Scientist: Which surface of the target does this binder cover? The target is the cell division protein ZapA from Alphaproteobacteria, and the design is a minibinder of 65 residues.

Target sequence: MAQIKVHINGRSYDVACDDGQEEHVLRLGRYVDKKVGELANQIGQVGDTRLLVMAALVITDELSEAYGELEDIREGKAGVVGAGGGTSPADARAAEDIRALVRRIESIARSLEGA

Starting design: SSEEAQRRLEEIIAIQDLMMQLLDSELESGADDLPEEMIRATRDAIEVAREMADESKERLAEIRS

In silico complex, binder last:
């Protein structure tokens, strides 16, 4: 386990990573920093913590969409036969979890806008 | 492909772990511009998303590409 510094919107954070993953985590840090910078350009420097939280919500929302794509790929690999379009109990549960996550993200985002 | 999907899930999980560490750091510092409750709720949402990604990764591994 190694510890490295990641810079987000001018602040330095100590983060843990597996040995050998330092460059990878630094690249992810630059990705997050880019997202924070894009938000700061759109809404201003409204506070480092607020920008970080908003970036986290945006990133999580984008990744939730990727879950749907990955679940489609998983179903497609198991089902060249998946063309039947059936919804298994596991798929129904995953869809419900994704929708619940989207609602939580929207609720938090509304709270940040109101604040 | 299954390998591509697996790699994408691993990257998603790594980003989520990074975000949780950043938000944990904000909770420790006592951030001034947001209630701690909002930071914690955001972290919890990311944790749920990470658990979903872990489950999807495990299911893909079972397909045994």
């Amino acid at each position: 386990m190694a510890q490295i510094k990641v810079h987000i919107n001018g602040r330095s954070y100590d983060v843990a990573c597996d040995d050998g993953q330092e460059e990878h985590v630094l690249r992810l840090g630059r990705y997050v920093d880019k997202k924070v910078g894009e938000l700061a350009n759109q809404i201003g420097q409204v506070g480092d913590t607020r920008l970080l939280v908003m970036a986290a919500l945006v990133i999580t929302d984008e990744l939730s969409e990727a879950y749907g794509e990955l679940e489609d790929i998983r179903e497609g690999k198991a089902g060249v036969v998946g063309a039947g379009g059936g919804t298994s109990p596991a798929d129904a549960r995953a869809a419900e979890d994704i929708r619940a996550l989207v609602r939580r993200i929207e609720s938090i985002a509304r709270s940040l806008e109101g604040a | 492909s299954s390998e591509e999907a697996q790699r994408r899930l691993e990257e998603i999980i790594a980003i989520q772990d990074l975000m949780m560490q950043l938000l944990d750091s904000e909770l420790e510092s006592g951030a001034d511009d947001l209630p701690e409750e909002m930071i914690r709720a955001t972290r919890d949402a990311i944790e749920v998303a990470r658990e979903m990604a872990d489950e999807s990764k495990e299911r893909l591994a079972e397909i045994r590409s």

Colleague: It covers a long, largely hydrophobic face of helices and neighboring strands. Binder helix 1 runs from target L70 and L63, past I59 and V32, to Y13 and T49, while helix 2 reaches target I98, I108 and L112. Every structure and outcome here reflects a model's prediction of the interface, with nothing measured in a lab.

Scientist: What happens when the starting design takes I12T and R50Y?

Colleague: The pair is predicted to impair binding. Binder position 12 rests against target L63 as either residue, and binder position 50 has no stable contact before or after. A smaller, polar threonine may suit that leucine less well, but the replacements aren't separated. Neither is kept.

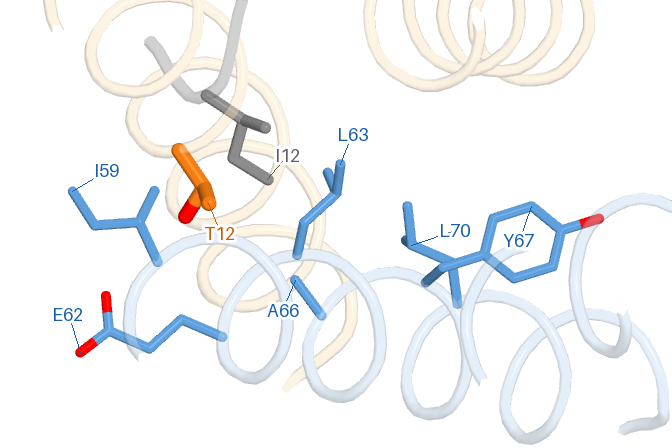
I12T near target L63, A66 and Y67, with the old side chain gray, the new one orange and target residues blue. Throughout, dashed lines are the polar contacts of just the one model drawn; the text counts only contacts that most of the models share.

Scientist: How about S2Y with Q21L?

Colleague: That scores below the start. Binder Y2 finds target I73, and binder E11 gains a salt bridge to target R27. However, Q21 hydrogen-bonds to the backbone of target A16, which a leucine side chain cannot do, and L21 only grazes target V15. Weaker contact with that strand may outweigh the gains.

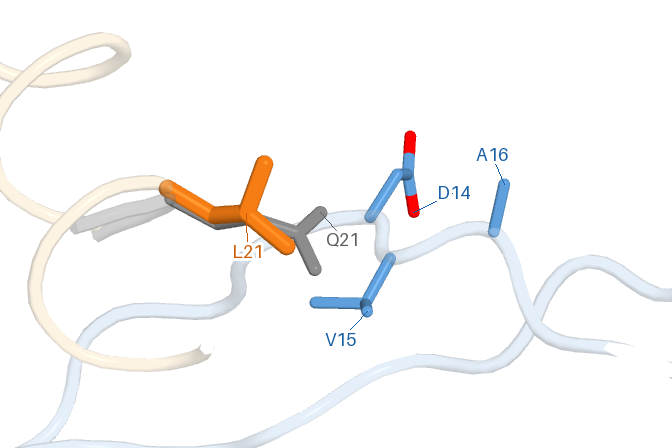
Q21L beside target D14, V15 and A16.

Scientist: What do E26I and A31V do together?

Colleague: Their predicted effect is negative. Binder E26 forms a salt bridge with target R11 and hydrogen bonds with target Y13 and T49. Isoleucine fits against the same patch without those polar links, while V31 loses the alanine's contact with target T49. Either loss could matter.

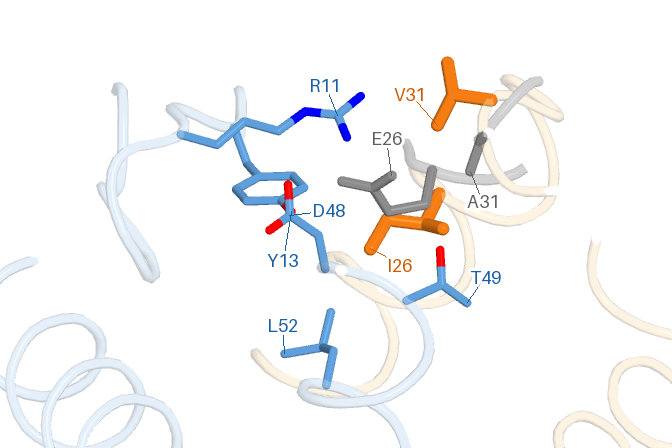
E26I and A31V with target R11, Y13, T49 and L52.

Scientist: And E26N, paired with I15M?

Colleague: This design is less likely to bind, by the model. Binder M15 retains the isoleucine's contacts and adds target V32. N26 hydrogen-bonds to target R11 and Y13, but the neutral amide forms no salt bridge, and the hydrogen bond to T49 goes. The cost can't be assigned to either replacement alone.

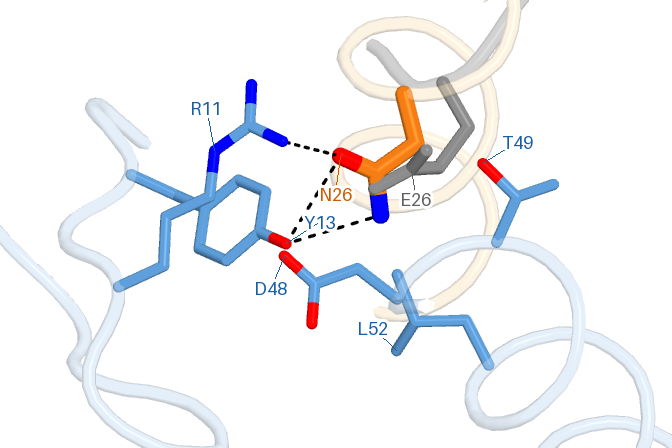
E26N among target R11, Y13, T49 and L52.

Scientist: What comes of A5S and L18K?

Colleague: They are predicted to impair binding severely. In the start, binder A5 only brushes target L70 and I73, whereas L18 nestles against target V15 and L28. The variant can't be placed reliably, so its contacts are unknown. A charge between those nonpolar residues is a plausible cause.

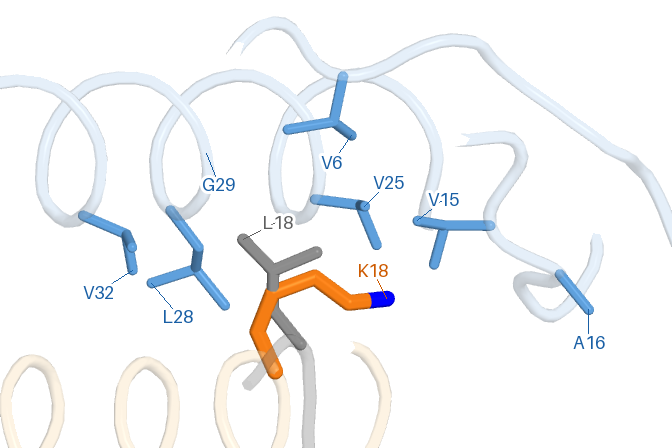
L18K with target V15, V25, L28 and V32.

Scientist: Suppose the replacements are L18G and E26S.

Colleague: That scores far below the start, again without a dependable bound structure. Glycine removes the side chain covering target V15 and L28 and tends to loosen helices, while serine lacks glutamate's charge and reach toward target R11. Both may contribute.

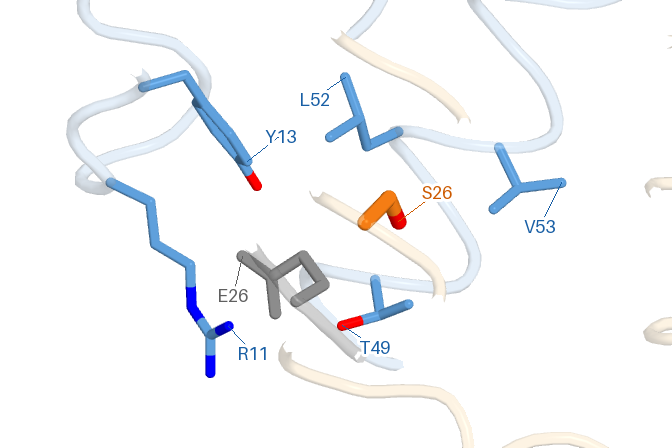
E26S near target R11, Y13, T49 and L52.

Scientist: Where do Q21I and I63Y leave things?

Colleague: Predicted binding is about unchanged, and the start remains the best design so far. Binder I21 keeps contact with target V15 but gives up the hydrogen bond to A16, so that bond seems dispensable. At binder position 63, isoleucine lies against target R74 and K77, while tyrosine just skims R74 and A78.

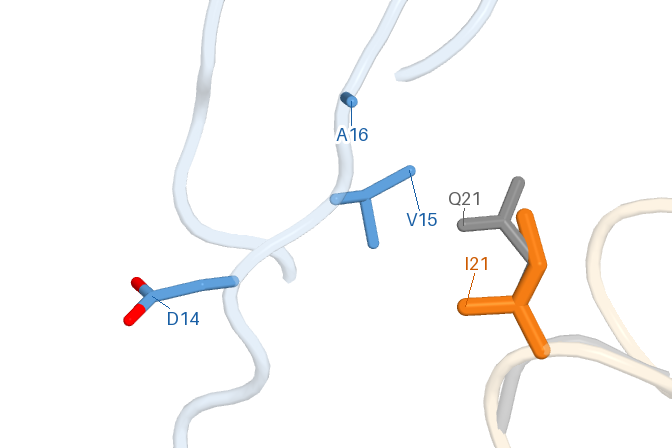
Q21I alongside target D14, V15 and A16.

Scientist: What about a round with L22Y and L34F?

Colleague: The predicted effect is strongly negative. Binder L22 sits among target I8, Y13 and L52, and L34, in the binder's loop, meets target T49, R50, V53 and L112. Aromatic rings might crowd either site, though there is no trustworthy placement of the variant to show it.

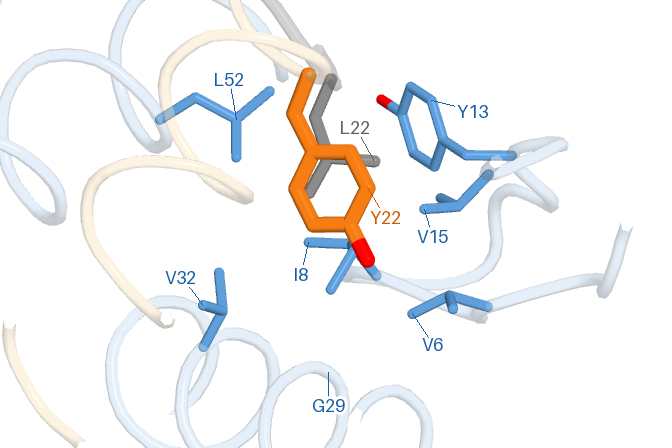
L22Y amid target I8, Y13, V32 and L52.

Scientist: How do Q16R and E26K fare?

Colleague: They score below the start. Binder R16 loses the glutamine's contact with target L63. K26 pairs with target D48 but brings a positive charge near target R11. The binder also shifts, and its R8 loses a salt bridge to target E69, so the cost may be spread along the helix.

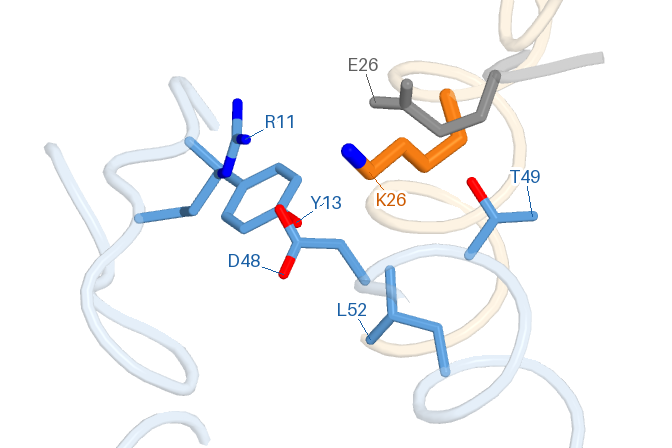
E26K near target R11, Y13 and D48, with the old binder laid onto the new pose.

Scientist: And S2N with L22A?

Colleague: By the model, that is far less likely to bind. No convincing complex emerges. Binder S2 has no lasting contact to lose, so suspicion falls on L22A, whose methyl group would probably leave a gap among target I8, Y13 and L52.

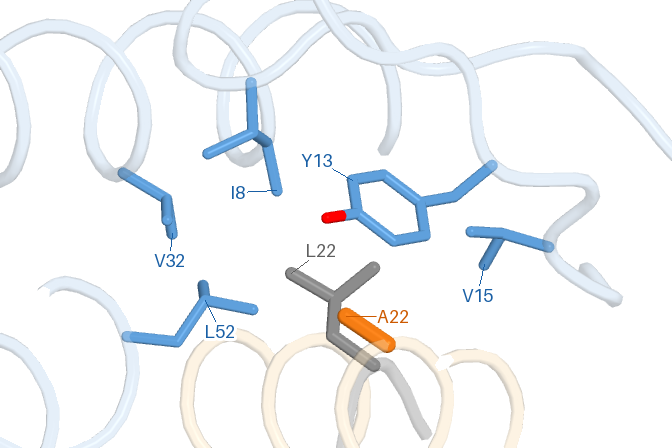
L22A with target I8, Y13, V15 and L52.

Scientist: What is the effect of E26R and M52R?

Colleague: The predicted effect is roughly neutral, and neither is carried forward. Binder R26 hydrogen-bonds to target T49 and lies against Y13 and L52, despite the like charge of target R11. Binder R52 largely gives up the methionine's contacts with target Y67, D97 and I98. The contacts don't explain this tolerance, but it argues against the salt bridge to R11 being essential.

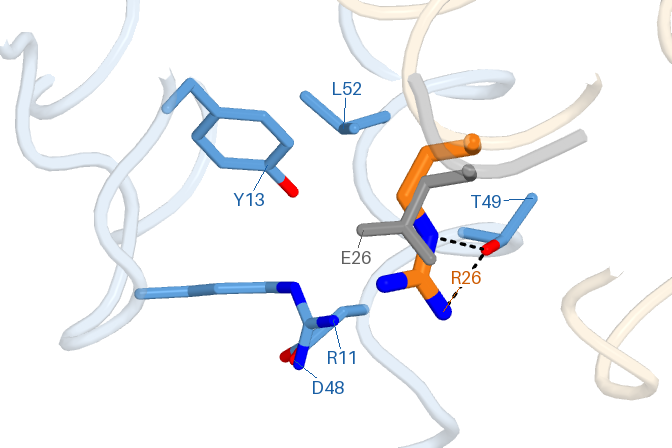
E26R beside target R11, Y13, T49 and L52.

Scientist: How does R8K with M19F compare?

Colleague: It scores far above the start and becomes the best design so far. Binder F19 keeps the methionine's contacts with target V32, A56 and I59 and adds L52 and A55, perhaps filling that hydrophobic hollow more fully. K8 trades the arginine's salt bridge with target E69 for contact with L70. The binder also shifts, and its D44 meets target I108. Credit belongs to the pair.

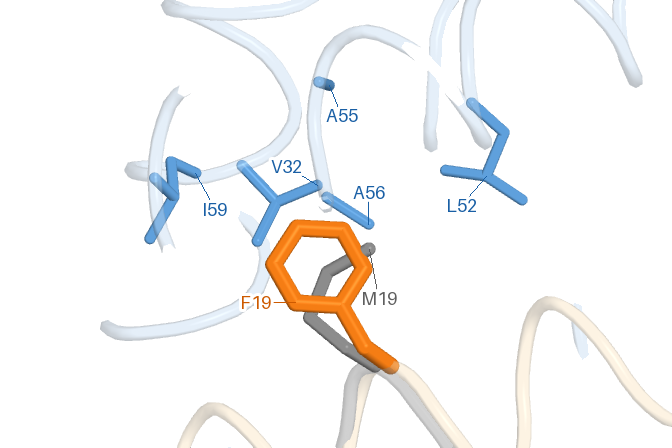
M19F among target V32, L52, A55, A56 and I59.

Scientist: Building on K8 and F19, what do F19L and E37S give?

Colleague: They are predicted to impair binding greatly. Binder L19 still touches target V32, A56 and I59 but loses L52 and A55, and position 37 makes no consistent contact either way. The binder moves, with its M38 leaving target T49 and R50. Lost packing in this arrangement may be responsible, though leucine's own effect isn't isolated.

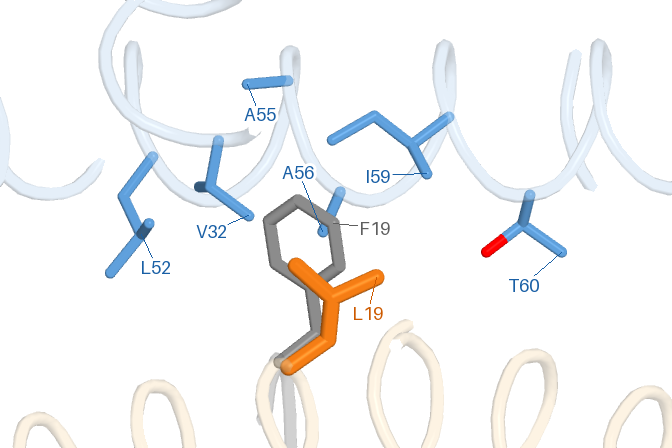
F19L with target V32, L52, A55, A56 and I59.

Scientist: What if that same parent takes K8R and L9I?

Colleague: It scores far below the best design so far. Binder position 8 goes from resting on target L70 to glancing off E62 and A66, and position 9 swaps target Y67 for L70. Restoring arginine doesn't restore its salt bridge, and the beta-branched isoleucine may fit this helix less well.

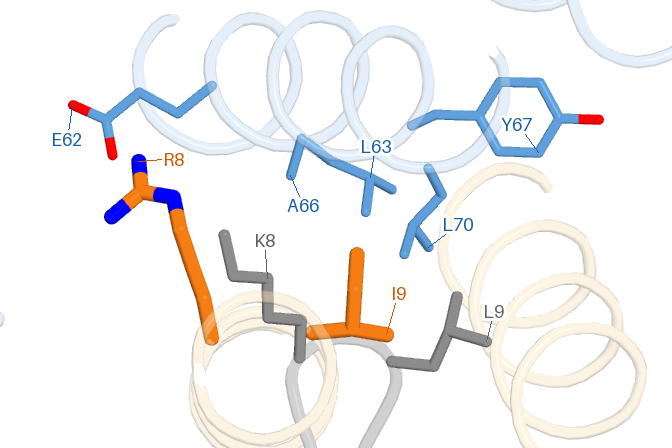
K8R and L9I near target E62, A66, Y67 and L70.

Scientist: And I12L together with R59F?

Colleague: The model makes binding much less likely. Binder L12 keeps target L63 and adds E62. F59 spreads over target Y67, L70, E71 and R74, removing a like-charge encounter with R74 but also the salt bridge to E71. Losing that bridge or reshaping position 12 could be the cost.

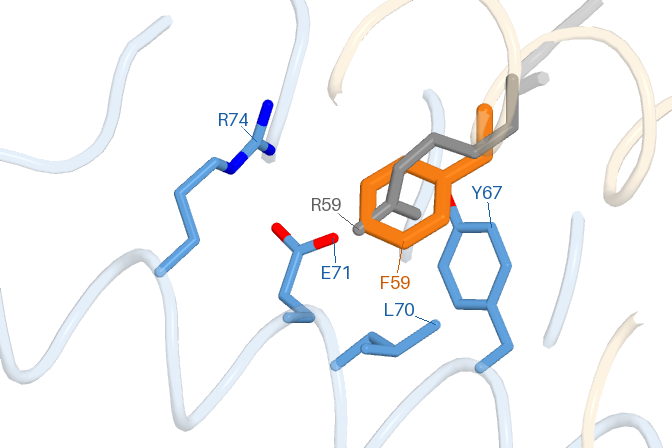
R59F beside target Y67, L70, E71 and R74.

Scientist: How does the round with L22F and E51F go?

Colleague: Its predicted effect is large and negative. Binder F22 adds target V6 and V15 to the leucine's partners, while F51 exchanges a salt bridge with target R104 for contact with D97. The ring at 22 may be too bulky, or the lost charge pair may matter.

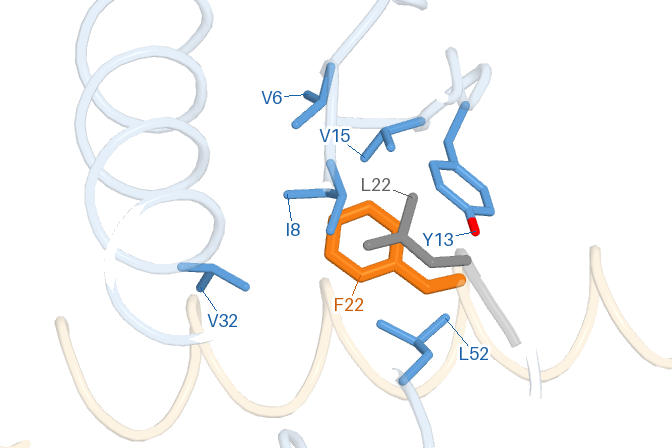
L22F amid target V6, I8, Y13, V15 and L52.

Scientist: What about F19L combined with E55L?

Colleague: That is predicted to improve binding, so the best design so far now carries K8, L19 and L55. Binder L19 loses target L52 but holds V32, A55, A56 and I59. Binder E55 sits near the negative target D97, whereas L55 lightly touches Y67, D97, I98 and L101. Binder K8 also gains a salt bridge with target E69. Since F19L fares badly with E37S on the same parent, its partner seems decisive, perhaps here by relieving repulsion.

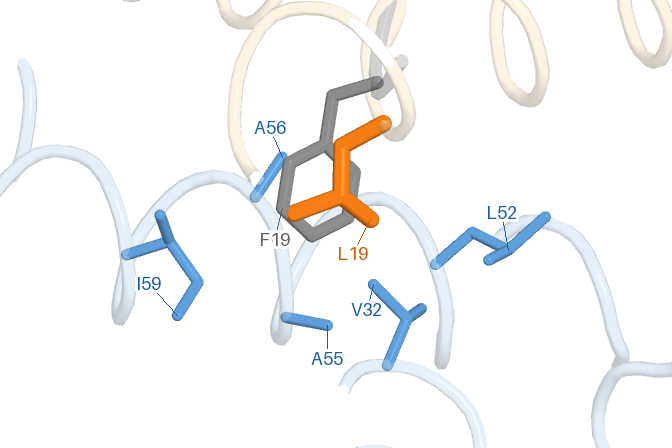
F19L among target V32, L52, A55, A56 and I59.

Scientist: From there, what do L22F and L55Y do?

Colleague: They score below the best design so far. Binder Y55 hydrogen-bonds to target D97, and F22 adds target V6, V15 and V32. Meanwhile, binder L19 loses target V32, and Q21 loses its hydrogen bond to target A16. The ring at 22 may gain contacts at its neighbors' expense.

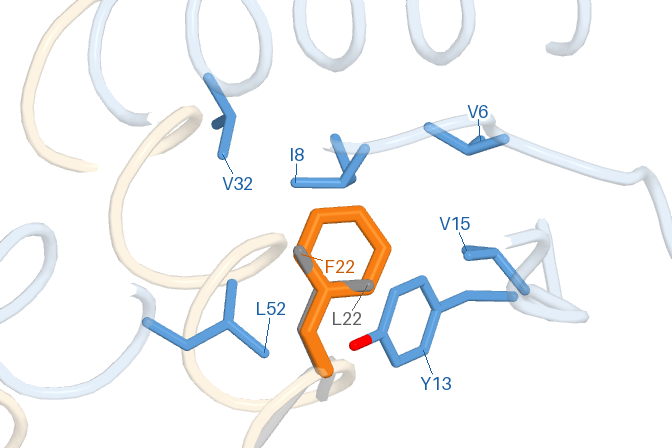
L22F with target V6, I8, Y13, V15, V32 and L52.

Scientist: And E26A with E51K?

Colleague: They are predicted to impair binding sharply. Binder A26 loses the glutamate's polar links to target R11, Y13 and T49, and K51 loses contact with target L101. The binder shifts, its A5 and Q6 leaving target L70. Alanine may be too short to hold its end of the helix in place, though E51K could share the blame.

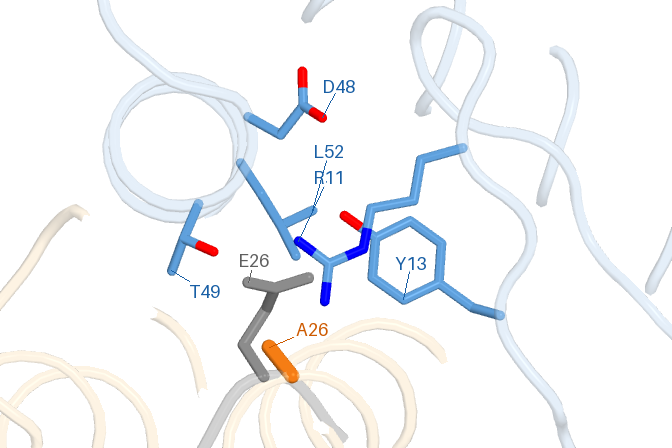
E26A near target R11, Y13, T49 and L52.

Scientist: Which design is best overall?

Colleague: The one that differs from the start by R8K, M19L and E55L. It scores far above the start, and its interface is predicted with confidence.

Final design: SSEEAQRKLEEIIAIQDLLMQLLDSELESGADDLPEEMIRATRDAIEVAREMADLSKERLAEIRS

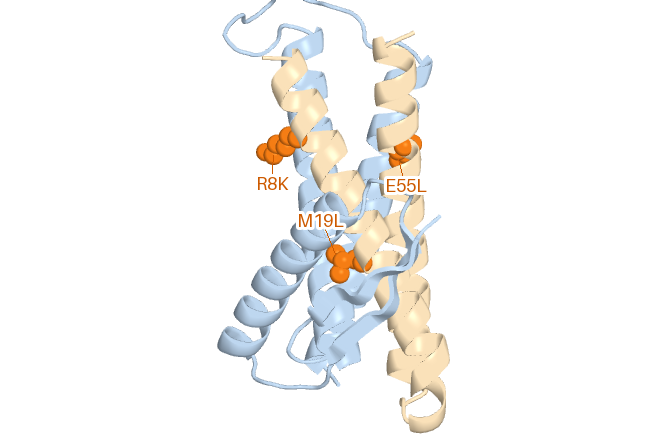
The whole final complex, with the target pale blue, the binder pale orange and side chains that differ from the start as orange spheres.

Scientist: So what does this target want from a binder?

Colleague: The predictions favor a hydrophobic stripe on binder helix 1, with L9 and I12 against target L63, I15 against Y31 and I59, L18 against V15 and L28, and L22 among I8, Y13 and L52. Binder position 19 takes a nonpolar side chain over target V32, A56 and I59, either phenylalanine or leucine depending on the other replacements. On helix 2, binder M38, V48 and M52 extend the nonpolar contact, and uncharged leucine is favored at 55, near target D97.

Around that core, they favor binder K8 near target E69, R59 near target E71, and a long polar side chain at 26 that hydrogen-bonds to target T49. Glutamate serves there, and arginine is tolerated in one pairing.

Because the replacements all come in pairs, these preferences are inferences. With that caution, the predictions argue against charge or glycine at binder position 18, alanine or aromatic rings at 22, and short side chains at 26. They also warn against choosing a larger residue merely because it touches more of the target.